# Notebook: a minibinder against a PadR N-terminal domain

The target was the N-terminal domain of a PadR-family transcription regulator from Lactobacillaceae. The chemical problem was a mixed surface. Tyrosines Y24, Y26 and Y44 offered broad aromatic faces, R48, K51, R66, R68 and R69 made much of the site basic, and E40 put a negative charge among them. A binder had to cover the rings and also answer charges of both signs.

Every structure and every outcome here is a structure prediction model's opinion of the interface; nothing was measured at the bench.

Target sequence: MAIQMSSELLDGCVLAVLDQEDYYGYALTQRIQATISVSESTLYPVLRRLKNNQFVTTYDQPYQGRNRRYYQITAQGRDELTRIRQDWVIFQANIDALLKER

The binder was a 71-residue helical minibinder, and its starting sequence served as the first parent.

Starting binder: SIEFFMQFFNPRQREQLRRVLELLRNGQAPEAFDDALELLDDLDDDGLNETAMAFMFQIMREIEEQLRRSQ

Here is the predicted structure of the unmutated complex.
């Protein structure tokens, strides 16, 4: 059994990946899954929340007769990423104070 | 049933849903995932329909299961 991630941390992970490069849905999923264990059905609510809060926007590109919808971080999304990183620093320090030996 | 849920989608959305289901049936889960995300996004933009959204979450779980089995 693994330590579970909060929705705020998962939001931050997705925003951090998109801050490096735009991705379409499945590619984004694979990029996240390369680092953390999350399901595809878990990632959709994250993407929906980020879009509805205007932290992410989308654009469409045709590819081989099909559409690809890319996700792109916004300026508001970068501000939110900064906030999440700050929260993580505090959270990590608090947990370390209890979990570290001695 | 699938036929029951079709009534909660407009004609364009029904076509999108049929494509997602065909891709899933053919074992093309990555493509099904992308098309399902687009349909979910379009459902949000067209106004909230909780029954259609709930059905799409079930479809997403089916896609997830197929992706796991293909490992």
């Amino acid at each position: 059994m693994a330590i579970q991630m909060s929705s705020e941390l998962l939001d931050g992970c997705v925003l951090a990946v998109l801050d490096q490069e735009d991705y379409y849905g499945y590619a984004l999923t694979q990029r996240i899954q390369a680092t953390i264990s999350v399901s595809e059905s878990t990632l959709y609510p994250v993407l929906r929340r980020l879009k509805n809060n205007q932290f992410v926007t989308t654009y469409d590109q045709p590819y081989q007769g099909r559409n690809r919808r890319y996700y792109q971080i916004t300026a508001q999304g970068r501000d939110e990423l900064t906030r999440i990183r700050q929260d993580w620093v505090i959270f990590q320090a608090n947990i370390d104070a209890l979990l570290k030996e001695r | 049933s699938i036929e029951f849920f079709m009534q909660f989608f407009n004609p364009r959305q029904r076509e999108q849903l049929r494509r997602v289901l065909e891709l899933l049936r053919n074992g093309q889960a990555p493509e099904a995932f992308d098309d399902a995300l687009e349909l979910l996004d379009d459902l949000d933009d067209d106004g909230l329909n909780e029954t259609a959204m709930a059905f799409m979450f079930q479809i997403m779980r089916e896609i997830e299961e197929q992706l796991r089995r293909s490992q």

In the starting model, binder helices 3 and 4 did most of the work. P30, F33, L37, L40, M53, F57 and L67 packed against the target, mainly around Y26 and Y44. A row of binder acids, including D35, D41, D42, D44 and D45, paired with the target's basic residues. Binder D34 hydrogen-bonded to the backbone of target Y26.

## P30W + L40F

When P30W and L40F went into the binder together, predicted affinity for the target fell, and the parent was kept. P30, on helix 3, had packed on target Y26; W30 reached Y26, T29 and E40. F40 still packed on target Y44, as L40 had. Binder L67 lost its packing on Y26. The two larger aromatic side chains may have crowded the interface, but the pair cannot be separated.

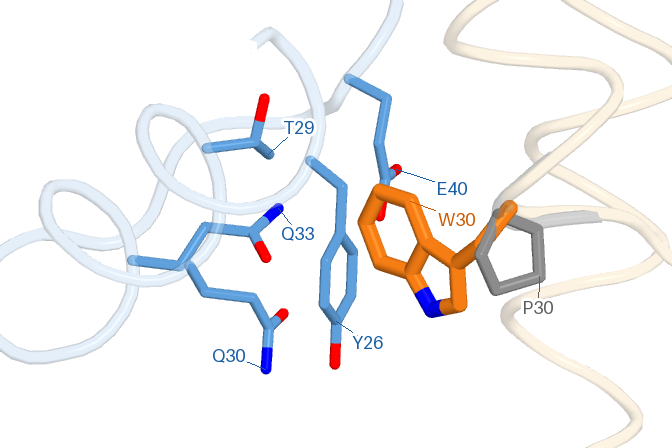
Close-up of P30W, with the old side chain in gray, the new one in orange and target residues Y26, T29, Q30, Q33 and E40 in blue. Throughout, dashed lines are the polar contacts of just the one model drawn; the description keeps to bonds found in a majority of the models.

## F33N + L67N

With F33N and L67N present, the binder's hold on the target was predicted to loosen, so the parent stayed. F33 had packed on target G25, Y26 and E40, while N33 kept only Y26. On helix 4, L67 had packed on Y26 and E40; N67 made a hydrogen bond to E40 instead. A likely reason is that small polar side chains covered less of this surface than the nonpolar ones they replaced.

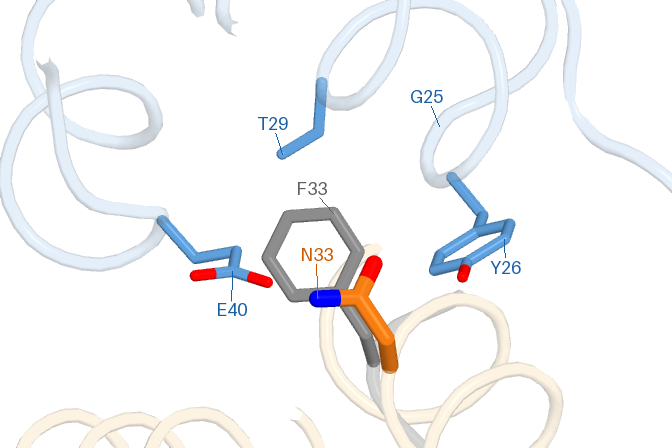
Close-up of F33N, with target residues G25, Y26, T29 and E40.

## D34W + E38R

The D34W + E38R mutant was predicted to be a weaker binder than the parent, which was retained. The binder also settled into a different pose. D34 had packed on target Y24 and hydrogen-bonded to the backbone of Y26; W34 packed on Y63 and R68 instead. E38 had hydrogen-bonded to target N67 and packed on N67 and R69, whereas R38 sat near R66, positive beside positive. That repulsion probably did not help, though the share of each mutation is unknown.

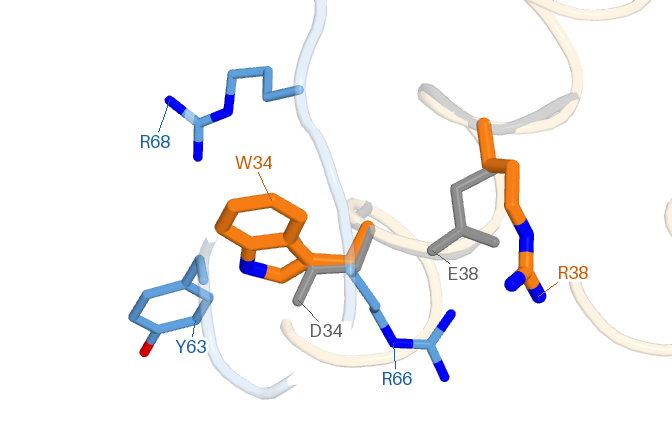
Close-up of D34W and E38R, the old binder laid onto the new pose, with target residues Y63, R66 and R68.

## E31Y + D44Q

Variant E31Y + D44Q -> predicted affinity at parity. The parent was not replaced. Binder E31 had packed on target R66 and bonded to it through its backbone; Y31 kept only the packing. D44 had packed on target R48 and formed a salt bridge with it. Q44 kept the packing and gained a hydrogen bond to N52 in place of the charge pair, a trade that may have come out roughly even.

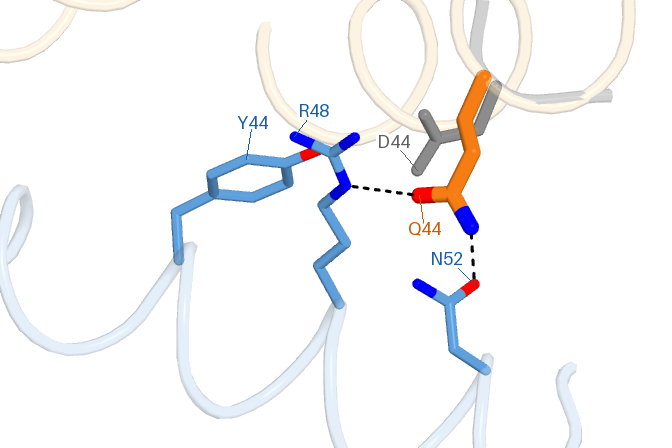
Close-up of D44Q, with target residues Y44, R48 and N52.

## L67A

When L67A went into the binder, predicted affinity for the target rose, and this mutant became the parent. L67 had packed on target Y26 and E40, but A67 only grazed Y26. Elsewhere, L23 now packed on R66, F57 on E40, and D41 hydrogen-bonded to Y44. Against that, E31's backbone bond to R66 and the salt bridges from D42 to R69 and D45 to K51 disappeared. The contacts do not settle why the smaller side chain scored better.

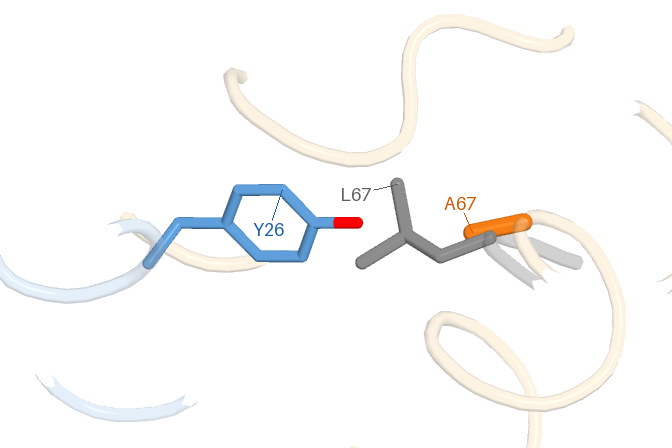
Close-up of L67A, the old binder laid onto the new pose, with target residue Y26.

## Q28R + E50P

With Q28R and E50P present, the binder's hold on the target was predicted to tighten, and both mutations were carried forward. Neither original residue had a steady target contact. R28 came near target R66, a like charge that should not help by itself, and P50 touched nothing on the target. Binder D41 and D45 both gained salt bridges with R48, R61 packed on E40, and E64 lost its packing there. The new charge pairs may have contributed, but nothing shows which mutation mattered.

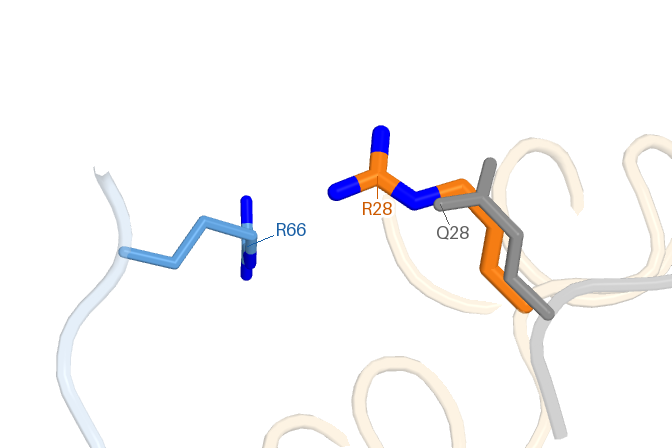
Close-up of Q28R, with target residue R66.

## E38Q + D44A

The E38Q + D44A mutant was predicted to be a weaker binder than the parent, so it was set aside. E38 had lightly touched target N67 and R69. Q38 did more, hydrogen-bonding to N67's side chain and backbone and packing on R69. A44 still packed on target R48 but lost D44's salt bridge, and F33 lost its packing on G25. Alanine offered R48 neither a charge nor much surface, which may have outweighed the gains at 38.

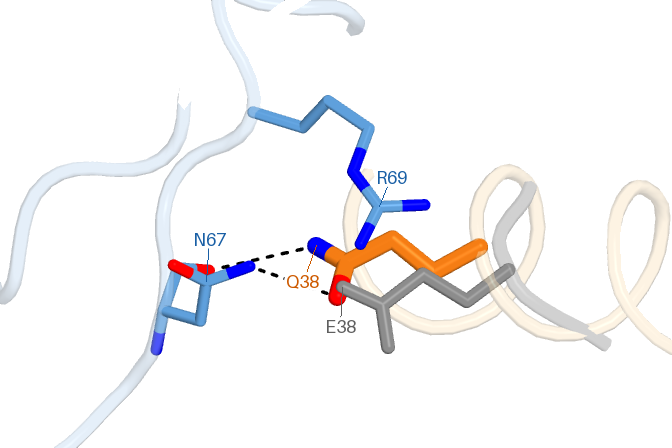
Close-up of E38Q, with target residues N67 and R69.

## D41H + D44N

Variant D41H + D44N -> predicted affinity at parity. The parent stayed. D41 had held target Y44 through backbone and side-chain hydrogen bonds and had paired with R48 and K51. H41 kept a hydrogen bond to Y44 and packed on it, but lost the salt bridges. N44 packed on R48 without D44's charge pair. Binder E38 gained a salt bridge with R69 and E64 packed on E40, which may have offset the losses.

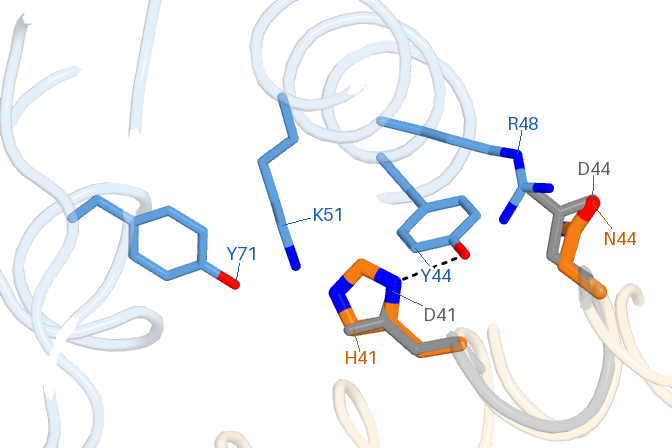
Close-up of D41H and D44N, with target residues Y44, R48, K51 and Y71.

## D44E

When D44E went into the binder, predicted affinity for the target fell, and the parent remained. E44 kept the packing and salt bridge with target R48 and added a hydrogen bond to Y44. Meanwhile binder D41 lost both of its hydrogen bonds to Y44, and F57 lost its packing on S41. The longer acid may have gained its bond at its neighbor's expense.

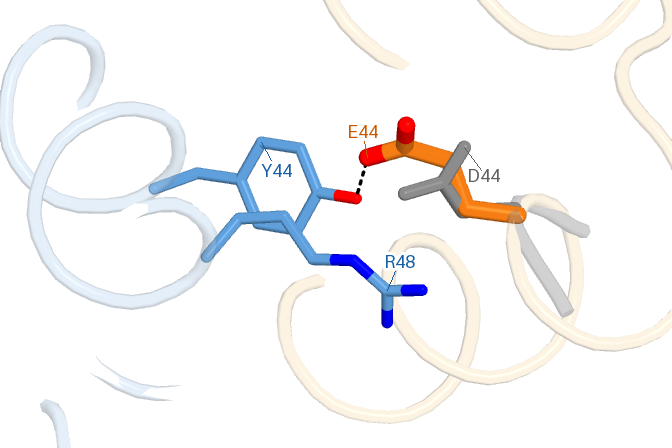
Close-up of D44E, the old binder laid onto the new pose, with target residues Y44 and R48.

## D34V + L40V

With D34V and L40V present, the binder's hold on the target was predicted to loosen greatly; the parent was kept. D34 had packed on target Y24 and hydrogen-bonded to the backbone of Y26. L40 had packed on Y44 and bonded to it through its backbone. The model could not place the mutant reliably, so there were no new contacts to read. Valine's side chain cannot make D34's hydrogen bond, a plausible part of the loss, but L40V may share the blame.

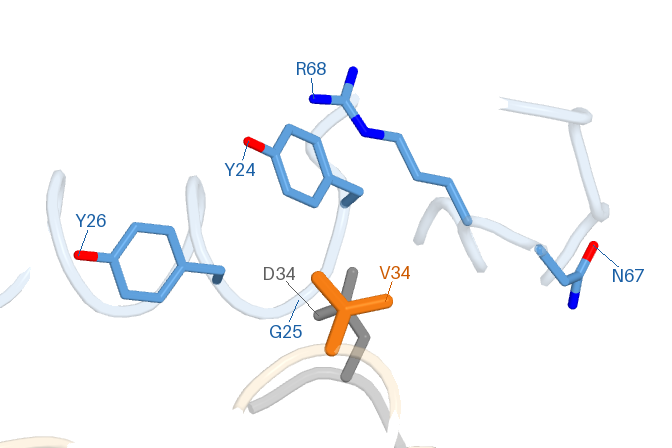
Close-up of D34V, with target residues Y24, G25, Y26, N67 and R68.

## R19E + D35N

The R19E + D35N mutant was predicted to be a stronger binder than the parent, and it took the parent's place. R19, on helix 2, had no steady target contact; E19 formed a salt bridge with target R66. D35 had held that same arginine, and N35 merely brushed it. D44 now also packed on Y44, while E64 packed on E40 and hydrogen-bonded to Q30. D34 lost its packing on Y24. Placing a negative charge at 19 probably suited the basic surface, although D35N came along with it.

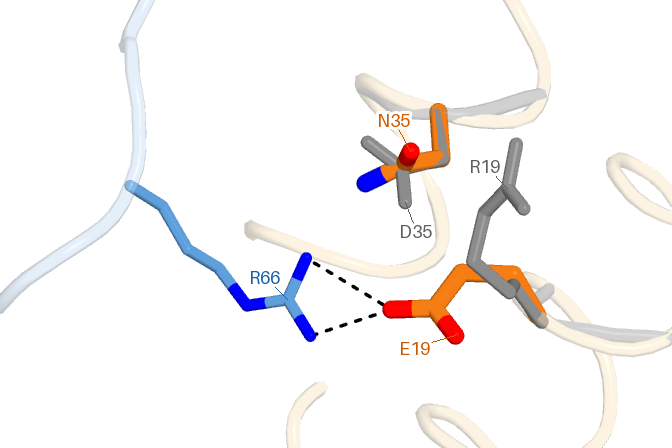
Close-up of D35N and R19E, with target residue R66.

## F57N

Variant F57N -> a large loss in predicted affinity. The parent stayed. F57, on helix 4, had packed on target E40, S41 and Y44; N57 kept only a hydrogen bond to Y44. L40's backbone bond to Y44 and both of D41's bonds to it also vanished. New contacts from D34 to Y24 and from E38 to N67 and R69 did not make up the difference. The likely cost was the aromatic surface against Y44.

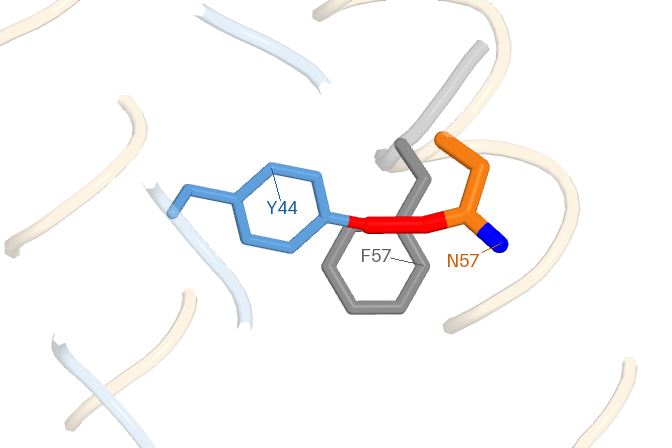
Close-up of F57N, the old binder laid onto the new pose, with target residue Y44.

## P30V + F57N

When P30V and F57N went in together, predicted affinity for the target fell sharply, and the parent was retained. P30 had packed on target Y24 and Y26, and V30 kept only Y26. N57 this time packed on S41 alone. D41 lost its hydrogen bonds to Y44 and its salt bridge with R48, while E31 gained one with R66. Since F57N alone had already been very costly, the effect of P30V remains unclear.

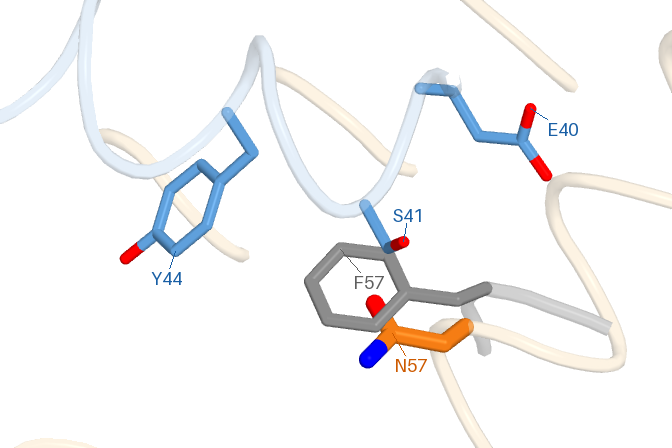
Close-up of F57N in the mutant that also carried P30V, with target residues E40, S41 and Y44.

## F57R

With F57R present, the binder's hold on the target was predicted to loosen, and the parent went unchanged. R57 scarcely met target Y44, and the pose shifted. F33 moved onto Y44 and lost T29, L37 exchanged G25 for L47, and L40 lost its backbone bond to Y44. A long charged side chain was apparently a poor replacement for the phenyl ring.

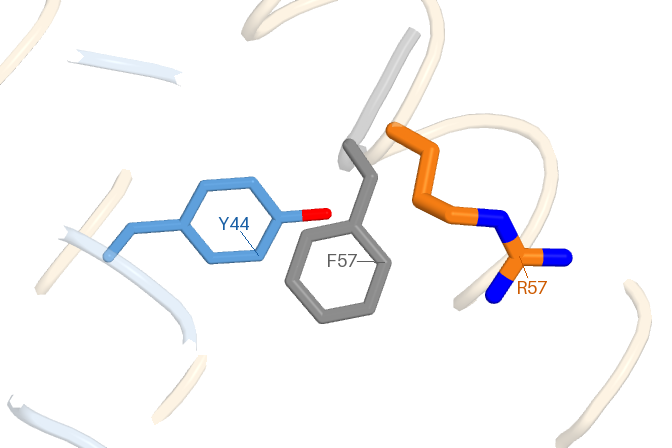
Close-up of F57R, the old binder laid onto the new pose, with target residue Y44.

## D34M

The D34M mutant was predicted to be a far weaker binder than the parent, which was kept. D34 had hydrogen-bonded to the backbone of target Y26. Methionine's side chain cannot replace that bond, and the model again found no trustworthy placement. With only one mutation present, the predicted damage traced to position 34.

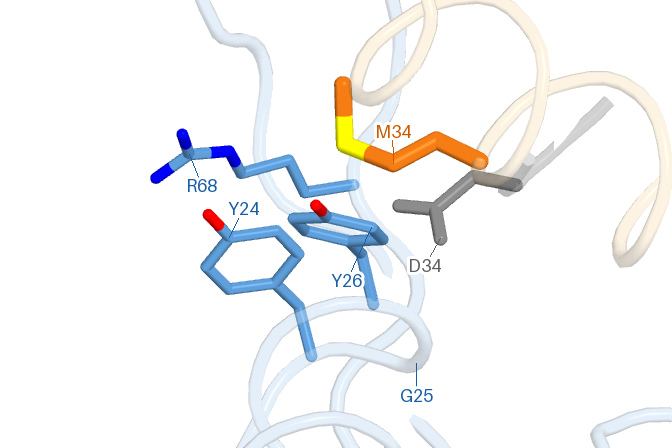
Close-up of D34M, with target residues Y24, G25, Y26 and R68.

## D44L

Variant D44L -> predicted affinity gain. It became the new parent. D44 had packed on target Y44 and R48 and formed a salt bridge with R48. L44 kept both packing contacts and gave up the charge pair, while L37 lost its packing on Y44. Leucine's larger nonpolar surface may suit the tyrosine ring and the carbon chain of the arginine.

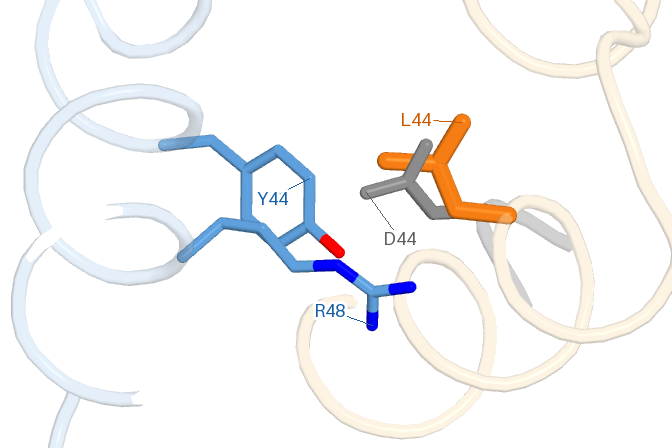
Close-up of D44L, with target residues Y44 and R48.

## L37Y + F57Y

When L37Y and F57Y went into the binder, predicted affinity for the target fell sharply, so the parent stayed. L37 had packed on target G25; Y37 packed on G25, Y44, L47 and Y71 and hydrogen-bonded to T29. Y57 kept only S41 of F57's three partners. L40's backbone bond to Y44, M53's packing on Y44 and E64's bond to Q30 were lost too. The added hydroxyl at 57 may have fitted poorly, but the two mutations cannot be told apart.

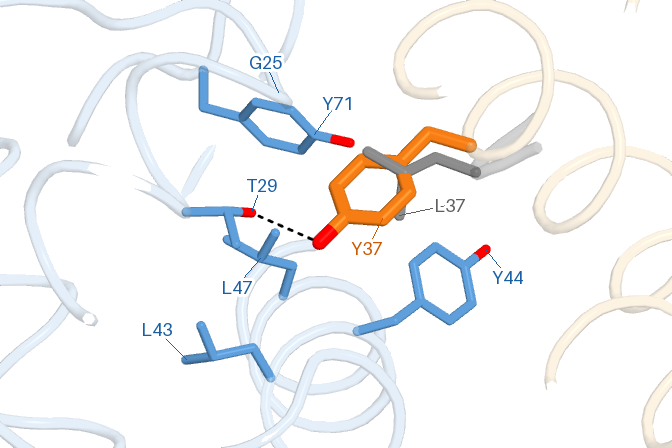
Close-up of L37Y, with target residues G25, T29, L43, Y44, L47 and Y71.

## E19D + E38W

With E19D and E38W present, the binder's hold on the target was predicted to loosen, and the parent was kept. D19 preserved the salt bridge with target R66. W38 packed on N67 and R69, where E38 had only skimmed R69. R61 gained a salt bridge with E40, and E64 lost its packing there. These contacts do not explain the drop.

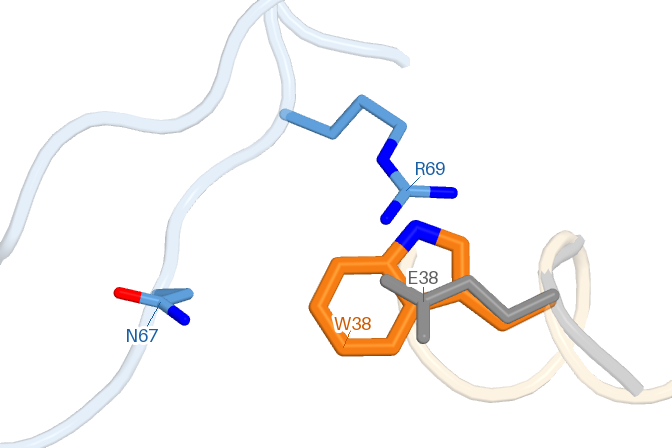
Close-up of E38W, with target residues N67 and R69.

## The best design

The best design was the D44L mutant, which also carried L67A, Q28R, E50P, R19E and D35N. It was predicted to bind far better than the starting binder.

Final binder: SIEFFMQFFNPRQREQLREVLELLRNGRAPEAFDNALELLDDLLDDGLNPTAMAFMFQIMREIEEQARRSQ

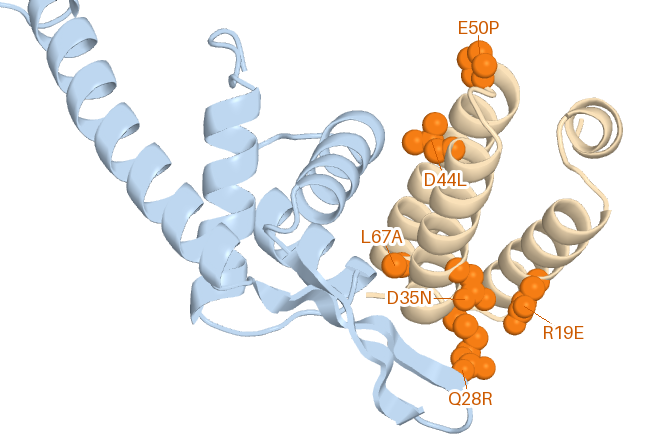
The whole final complex, target in pale blue and binder in pale orange, with side chains that differ from the start shown as orange spheres.

## What this target wants from a binder

The predictions favored a phenylalanine at binder position 57, against target E40, S41 and Y44. Asparagine and arginine each lost ground there alone, and tyrosine did so alongside L37Y. Position 34 favored aspartate, whose side chain bonded to the backbone of target Y26. Methionine alone was very costly, and valine and tryptophan also lost, though in pairs.

At position 44, beside target Y44 and R48, leucine was favored over aspartate, and lengthening the acid to glutamate hurt. Asparagine and glutamine broke even and alanine lost, each with a partner mutation. A salt bridge at 44 was therefore not essential in the models, while D41 and D45 still paired with R48.

An acid at position 19 to meet target R66 looked favorable, with the doubt that R19E arrived with D35N. Alanine was favored over leucine at 67. F33 is best left as a broad nonpolar residue, though its only test was paired.

The things to avoid, as the predictions have it, are polar or charged replacements for F57 and nonpolar replacements for D34. Extra contacts alone are a poor guide: several mutants gained them and were still predicted to bind more weakly.